Designing a nanobody against a phage head-tail adapter protein

A phenylalanine on a loop, with a glutamate and an arginine each two residues away, marks this site on a phage head-tail adapter protein from the Bacillus cereus group. Structures and outcomes here are computed, so every change in binding is a model's estimate, not a measurement.

Target: MALEQHRKTFNDGFVSVMKQETIRNAAKKVIGHKPIEIAKLRFSETFIREMDIQFADSIGGQLDMKIEVLNAPVFNHKSVDKFIVQLRDENYSIIKTDKYKNSLYIYLQRVGEQLDESK

Starting nanobody: QVQLVESGGGLVQAGGSLRLSCAASGITSSIRHMGWYRQAPGKERELVAGINVRYGFTYYADSVKGRFTISRDNAKNTVYLQMNSLKPEDTAVYYCAAVALGRKAKLYWGQGTQVTVSS

Folding the sequences together gives this model.
Amino acid sequence: MALEQHRKTFNDGFVSVMKQETIRNAAKKVIGHKPIEIAKLRFSETFIREMDIQFADSIGGQLDMKIEVLNAPVFNHKSVDKFIVQLRDENYSIIKTDKYKNSLYIYLQRVGEQLDESK
Amino acid sequence: QVQLVESGGGLVQAGGSLRLSCAASGITSSIRHMGWYRQAPGKERELVAGINVRYGFTYYADSVKGRFTISRDNAKNTVYLQMNSLKPEDTAVYYCAAVALGRKAKLYWGQGTQVTVSS
């Protein structure tokens, strides 16, 4: 076994990429939302650089985690900014993604699991 | 509030070694990453090496891979940069940096320590 296997990218577990599904009653009135999983990906947590913090601050966001995954077609979706990433029982919104070679870096802001009930 | 104190800089001949130390104090429980940046005259500050303090993953700039090693003493909240096979192009002010995560990510800097590598 090579020593690099202990440092392999994508060994920190799995993330679930979630899309909100609108729940409607018989009169088609919105009564809530529920997340549906549209992808499950291996990930690695990556180093947060000075410029990552500066970018998040410039858009009024809060950078809470930065991860790397293999790039996947789900991230070409037009609504990717509305996806929720679930990781270690916490929910994150996507601040931005950066593609580099075959990897995708995803910048995450924690959102509380009960914050969506008010809207 | 995090304070960072660097030590270990100096003048060294090419091919030599130095070990930098950075001790963190204050509210250190929120620190997610620690690392070393460097800035040569007329250049932008660049990340040299970093370590995730919770999970231990390390990161290196390509220019220092195989020559520099970052490590951490968890008991003392101290990170070290072992710099071997030093080259004149490694001459810079080296800054310890810490990323603390809380309501907003914050980046803390040390005062810097000069490393000069003579040819």

Numbering runs sequentially along each chain, without an antibody scheme. Substituted residues belong to the nanobody, and the residues they contact belong to the target. Each step modifies the running best and is compared with it.

What happens with Gly50→Arg, Tyr55→His and Tyr59→Asn in CDR2? Gly50 grazes Phe47, Tyr55 rests against Arg88, and Tyr59 lies on Thr46 and Phe47 while hydrogen-bonding to the backbone of Glu45 and Phe47. The variant ranks lower and has no reliable pose. Crowding at position 50 or the loss of either ring could be responsible.

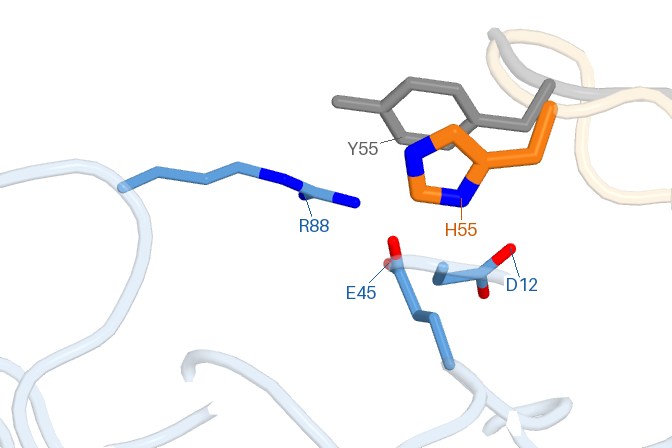
Tyr55→His overlaid on the earlier pose near Asp12, Glu45 and Arg88, with the old side chain gray, the new one orange and target residues blue. Throughout, dashed lines are the polar contacts of just the one model drawn; some don't hold up in repeat predictions, and the text doesn't count them.

How do Tyr59→Ser, Arg103→His and Leu107→Phe fare? Tyr59 holds the target's Phe47 loop, while in CDR3 Arg103 brushes Gln62 and Leu107 meets Glu50. Predicted affinity is about unchanged, so the starting design stays. In a shifted pose, Ser59 hardly reaches Phe47, His103 makes a backbone hydrogen bond with Gln62, and Phe107 covers Arg49, Glu50 and Ile53. The CDR3 gains may offset the lost tyrosine.

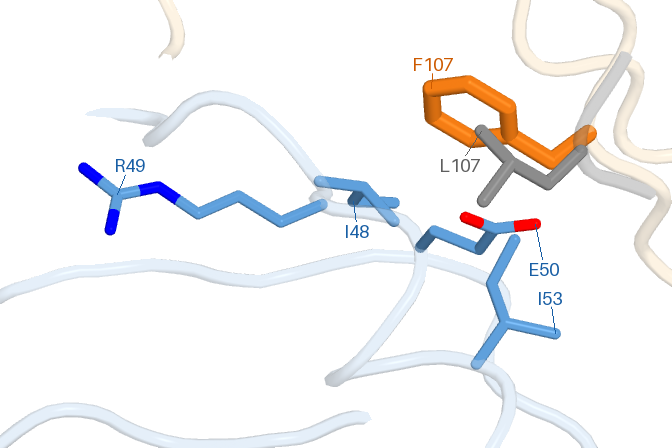
Leu107→Phe beside the target's Ile48, Arg49, Glu50 and Ile53.

What about Met34→Tyr in CDR1 with Gly50→Leu and Asn52→Tyr? The first two positions skim Phe47, and Asn52 skims Glu45. The set is expected to reduce affinity. No dependable pose emerges, perhaps because three larger side chains overfill the space.

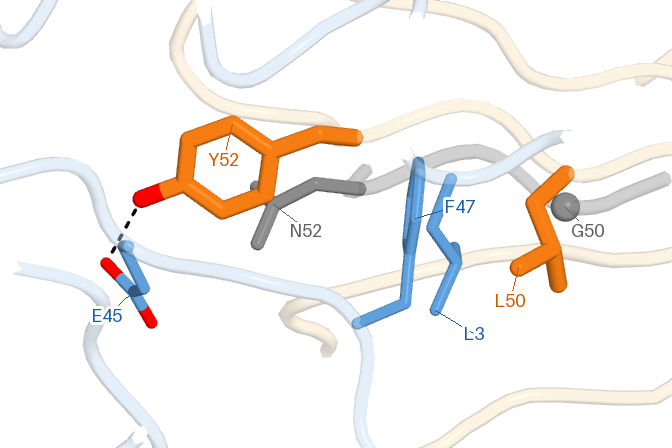
Asn52→Tyr and Gly50→Leu near the target's Leu3, Glu45 and Phe47.

What does Tyr59→Arg do alone? The tyrosine supplies both backbone hydrogen bonds and a flat surface against Thr46 and Phe47. Replacing it is predicted to destabilize the complex, leaving the pose uncertain. A flexible, positive side chain may sit poorly so near the target's Arg49.

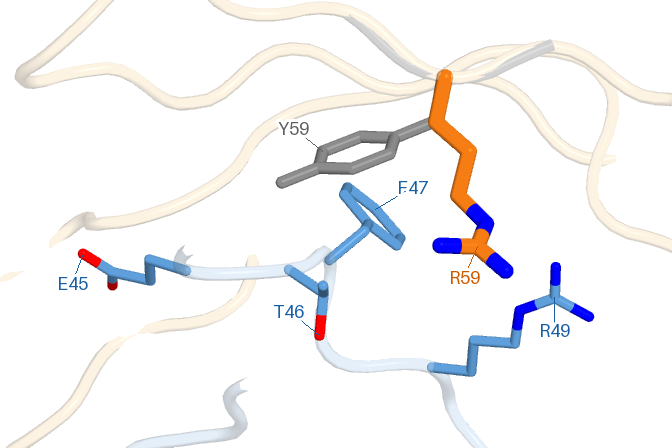
Tyr59→Arg overlaid on the earlier pose by the target's Glu45, Thr46, Phe47 and Arg49.

Where do Arg32→Lys, Tyr59→Asn and Lys104→Thr lead? Arg32 in CDR1 forms a salt bridge with Glu45, Tyr59 holds the loop, and Lys104 lightly touches Asp57 and Gln62. This combination ranks lower and cannot be placed confidently. Disturbing two contacts with Glu45 at once is a plausible cause.

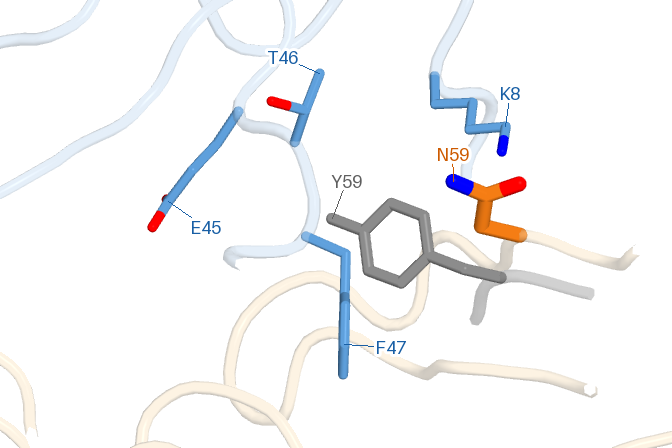
Tyr59→Asn with the target's Lys8, Glu45, Thr46 and Phe47.

What follows from His33→Gln, Phe57→Tyr and Arg103→Glu? His33 in CDR1 leans on Phe47 and Ile48, Phe57 in CDR2 just reaches Glu45, and Arg103 brushes Gln62. Together they are expected to enhance affinity greatly, giving a new running best. The pose shifts, and Gln33 keeps the old packing while hydrogen-bonding to Glu45 and the backbone of Thr46 and Ile48. Tyr57 lies against Asp12, Phe43 and Glu45 and hydrogen-bonds to Arg88, while Glu103 has no lasting contact. The added hydrogen bonds probably help, though no substitution can be credited alone.

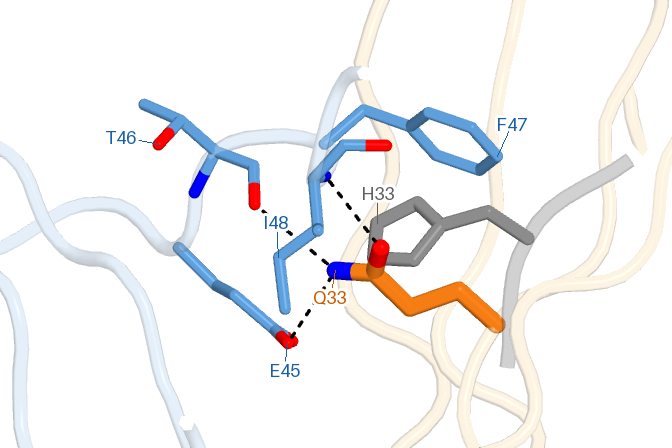
His33→Gln against the target's Glu45, Thr46, Phe47 and Ile48.

How does the design respond to Ile51→Lys, Gly102→Asn and Leu107→Met? Ile51 grazes Phe47, Gly102 grazes Gln62, and Leu107 rests on Glu50. It ranks far lower. Met107 adds contact with Arg49, but Asn102 has no steady partner, and the hydrogen bonds from Gln33 to Glu45 and Tyr57 to Arg88 disappear. Lysine at the usually buried position 51 may distort CDR2.

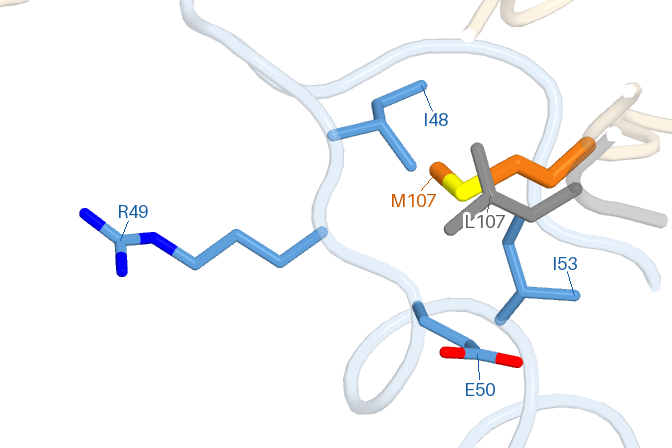
Leu107→Met beside the target's Ile48, Arg49, Glu50 and Ile53.

What comes of Gly35→Trp, Lys106→Tyr and Leu107→Ile? Gly35 is at the edge of Phe47, Lys106 at the edge of Ile53, and Leu107 against Glu50. The trio is predicted to destabilize the complex severely, with no trustworthy pose. Tryptophan in a glycine's space is the likeliest, though unproven, cause.

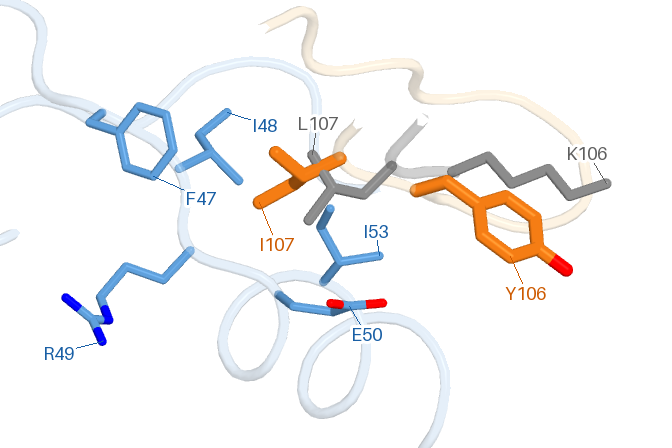
Leu107→Ile and Lys106→Tyr near the target's Phe47, Ile48, Arg49, Glu50 and Ile53.

How does Val99→Thr in CDR3 compare? Valine nestles against Phe47 and Ile48. Its replacement is expected to reduce affinity sharply. Thr99 keeps only a faint contact with Ile48. Since the two side chains are nearly the same shape, the cost probably comes from putting a hydroxyl against a hydrophobic patch.

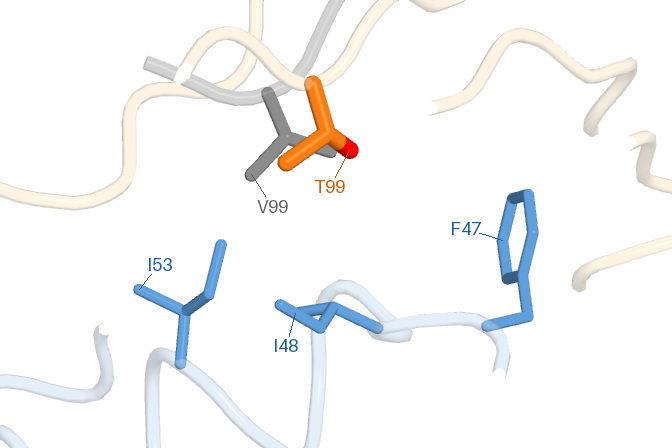
Val99→Thr by the target's Phe47, Ile48 and Ile53.

What is the effect of Gln33→Phe, Asn52→Arg and Lys106→Val? Gln33 hydrogen-bonds along the loop, Asn52 now hydrogen-bonds to Glu45, and Lys106 skims Ile53. The variant falls far down the ranking and lacks a credible pose. Phenylalanine cannot make glutamine's hydrogen bonds, and arginine may be too long for position 52.

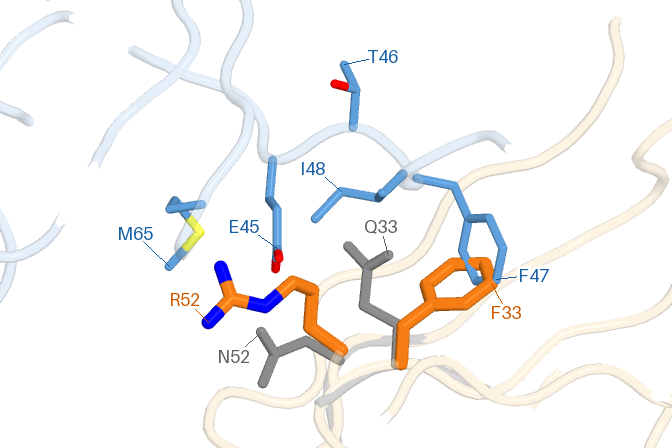
Gln33→Phe and Asn52→Arg overlaid on the earlier pose near the target's Glu45, Thr46, Phe47, Ile48 and Met65.

What does Tyr57→Lys change? The tyrosine contacts Asp12, Phe43 and Glu45 and hydrogen-bonds to Arg88. Lysine is predicted to stabilize the complex, and this becomes the running best. Lys57 forms a salt bridge with Asp12 and hydrogen-bonds to Ser44 and the Glu45 backbone, while the nanobody's Tyr59 gains contacts with Glu45 and Thr46. A positive charge appears to suit this acidic corner better than a ring.

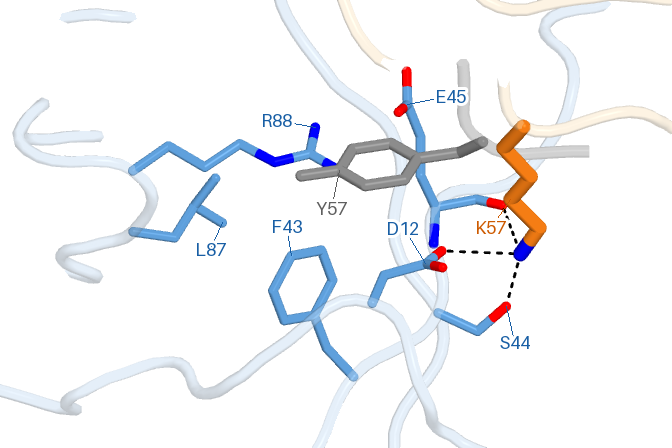
Tyr57→Lys among the target's Asp12, Phe43, Ser44, Glu45, Leu87 and Arg88.

How do Gln33→Arg, Lys57→Tyr and Gly102→Leu turn out? Gln33 bonds to the loop backbone, Lys57 pairs with Asp12, and Gly102 brushes Gln62 and Asp64. Expected affinity drops steeply, and the pose is unresolved. Tyrosine is already the lower-ranked choice at 57, and extra bulk at 33 or 102 may add to the loss.

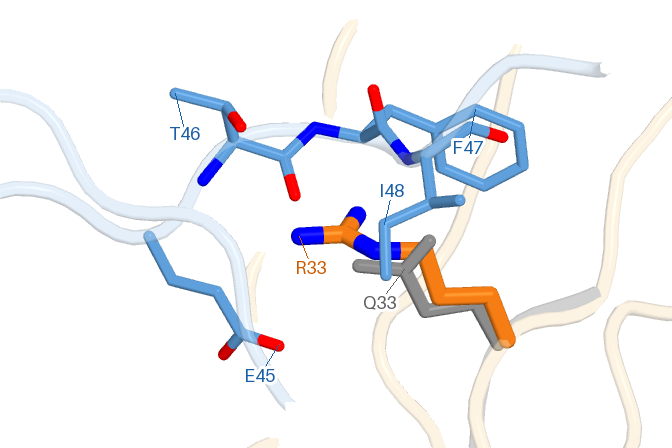
Gln33→Arg overlaid on the earlier pose by the target's Glu45, Thr46, Phe47 and Ile48.

What about Tyr55→Leu, Leu101→Val and Lys106→Glu? Tyr55 rests on Arg88, Leu101 in CDR3 touches Ile48 and Asp64, and Lys106 skims Ile53. The ranking hardly moves, and the running best stands. Leu55 meets Glu45, Val101 keeps only Asp64, and Glu106 stays peripheral. New salt bridges from the nanobody's Arg32 and Arg45 to the target's Asp64 and Glu50 may balance two hydrogen bonds lost by Gln33.

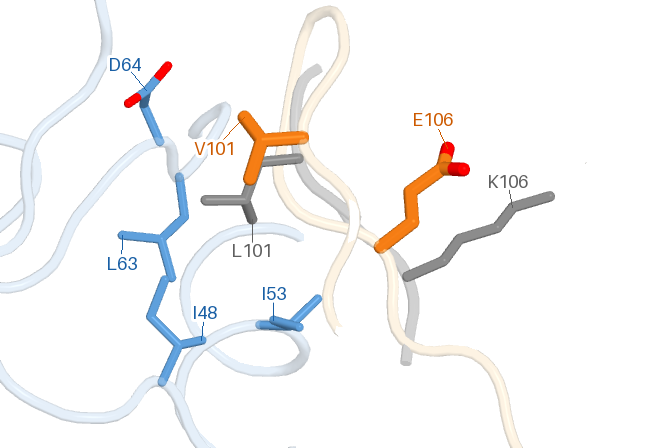
Leu101→Val and Lys106→Glu near the target's Ile48, Ile53, Leu63 and Asp64.

Where do Tyr55→Asp, Leu101→Phe and Leu107→Ile take the design? The old residues lie against Arg88, against Ile48 and Asp64, and against Glu50, respectively. The set is expected to enhance affinity and is carried forward. Ile107 spans Arg49, Glu50 and Ile53, Phe101 rests on Asp64, and Asp55 only grazes Arg88, which the nanobody's Arg54 now meets despite their like charges. Gln33 loses its bond to Glu45. Broader packing may explain the gain, but the contributions cannot be separated.

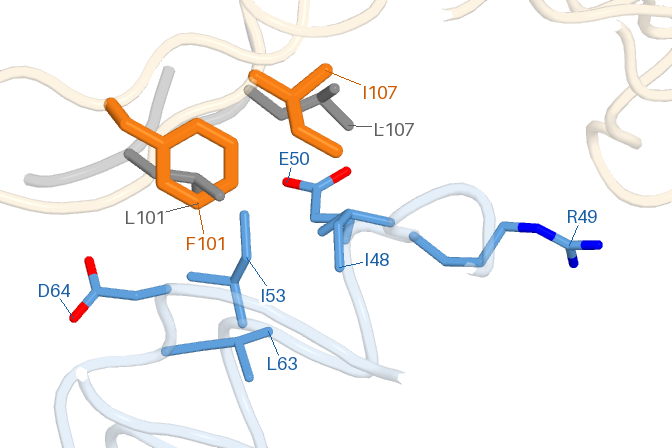
Leu101→Phe and Leu107→Ile with the target's Ile48, Arg49, Glu50, Ile53, Leu63 and Asp64.

What does Tyr59→Arg do in this setting? Tyr59 now covers Glu45, Thr46 and Phe47 and hydrogen-bonds to the Glu45 backbone. The variant ranks much lower. Arg59 retains only Phe47, and the nanobody's Lys57 loses its bond to Ser44. Again, arginine seems a poor match for the surface the ring covers.

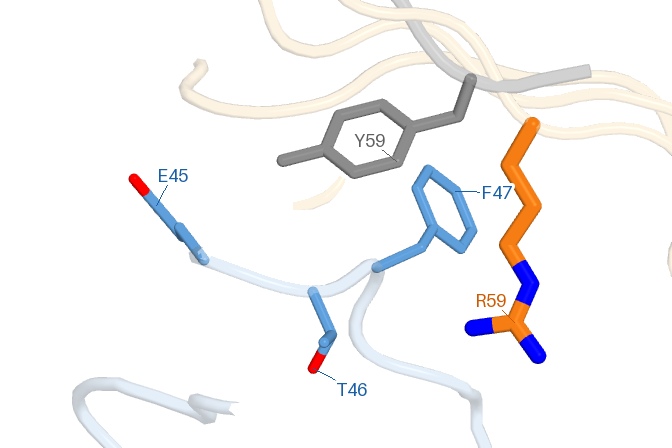
Tyr59→Arg against the target's Glu45, Thr46 and Phe47.

How does Asn52→Tyr fare alone? The asparagine hydrogen-bonds to Glu45. The substitution is predicted to destabilize the complex strongly. Tyr52 lies along Glu45, Thr46 and Phe47 and bonds to their backbone, but the nanobody's Tyr59 loses its hold on the first two. The rings apparently compete for one surface, so the new contacts come at a neighbor's expense.

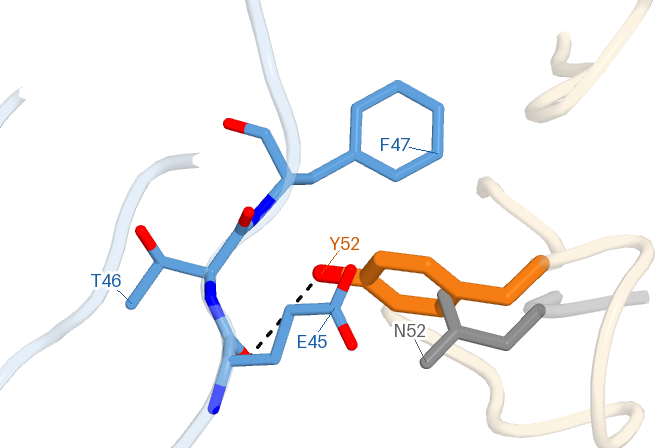
Asn52→Tyr along the target's Glu45, Thr46 and Phe47.

What results from Arg54→Val, Phe101→Val and Glu103→Arg? Arg54 presses against Arg88, Phe101 rests on Asp64, and Glu103 makes a backbone hydrogen bond with Gln62. Expected affinity stays level, so none is kept. Val54 leaves the interface, Val101 still meets Asp64, Arg103 lies against Gln62, and the nanobody's Arg32 bridges to Glu45. These positions seem tolerant, although opposing effects could be cancelling.

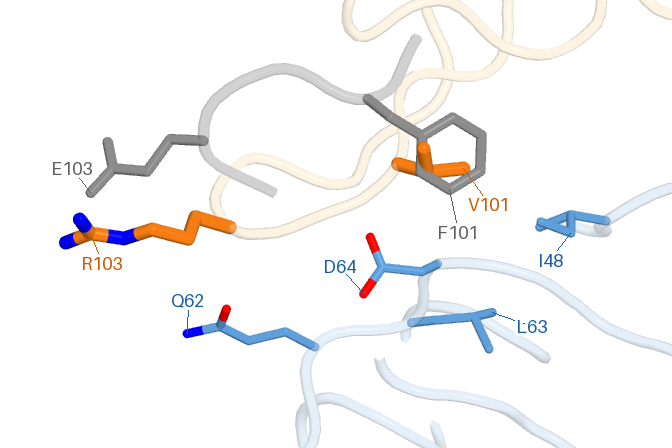
Phe101→Val and Glu103→Arg near the target's Ile48, Gln62, Leu63 and Asp64.

What happens with Gln33→Pro, Phe101→Thr and Ala105→Pro? Gln33 bonds to the backbone of Thr46 and Ile48, Phe101 meets Asp64, and Ala105 touches Ile53. The design ranks far lower, with no convincing pose. Proline cannot donate those hydrogen bonds, and two prolines may bend CDR1 and CDR3 out of shape.

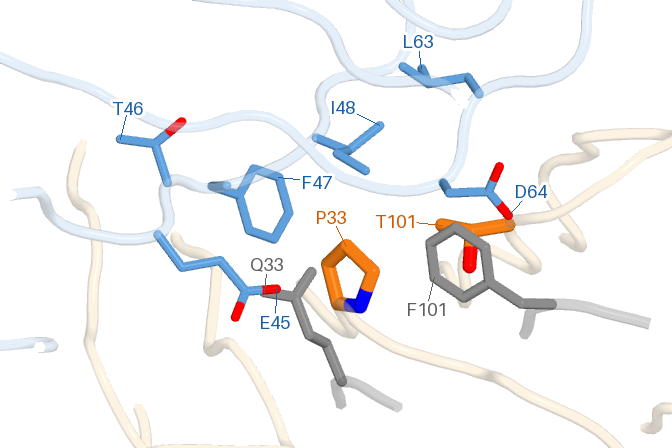
Gln33→Pro and Phe101→Thr with the target's Glu45, Thr46, Phe47, Ile48, Leu63 and Asp64.

How do Gly50→Trp, Arg54→Glu and Lys106→Leu compare? Gly50 grazes Phe47, Arg54 meets Arg88, and Lys106 skims Ile53. They are expected to reduce affinity greatly, and no firm pose is found. Glutamate might complement Arg88, but tryptophan probably takes the room that the target's Phe47 needs.

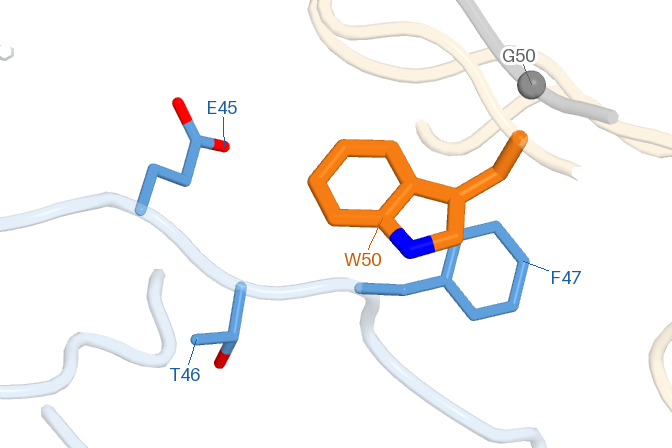
Gly50→Trp beside the target's Glu45, Thr46 and Phe47.

The overall best design carries His33→Gln, Tyr55→Asp, Phe57→Lys, Leu101→Phe, Arg103→Glu and Leu107→Ile. It ranks far higher than the start, with a confidently predicted interface.

Final nanobody: QVQLVESGGGLVQAGGSLRLSCAASGITSSIRQMGWYRQAPGKERELVAGINVRDGKTYYADSVKGRFTISRDNAKNTVYLQMNSLKPEDTAVYYCAAVAFGEKAKIYWGQGTQVTVSS

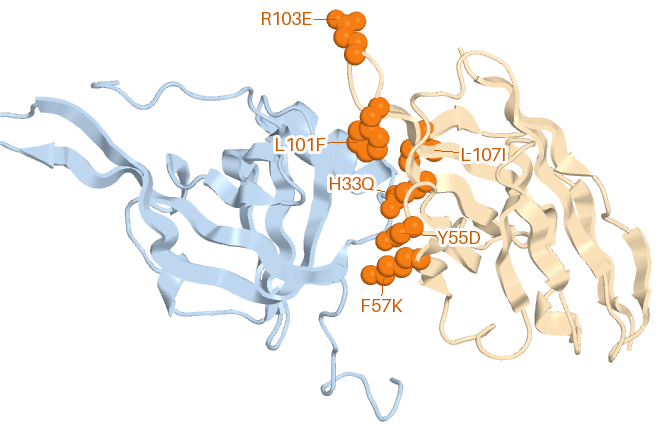
The final complex, with the target pale blue, the nanobody pale orange and side chains that differ from the start as orange spheres.

The predictions favor a binder that grips the target from Glu45 to Ile48 with both hydrogen bonds and hydrophobic contact. On the nanobody, that means glutamine at 33 for the exposed backbone, a compact asparagine at 52 for Glu45, tyrosine at 59 along the loop, and nonpolar valine at 99 against Phe47 and Ile48. Lysine at 57 suits the target's Asp12 and Ser44, and a hydrophobic side chain at 107 covers its Arg49, Glu50 and Ile53. Nanobody positions 54, 55, 101 and 103 look more forgiving.

Single substitutions argue against arginine at 59, threonine at 99 and tyrosine at 52. Bulk in place of Gly35, Gly50 or Gly102, and replacements for Gln33, also look unfavorable, though that evidence comes only from combined substitutions.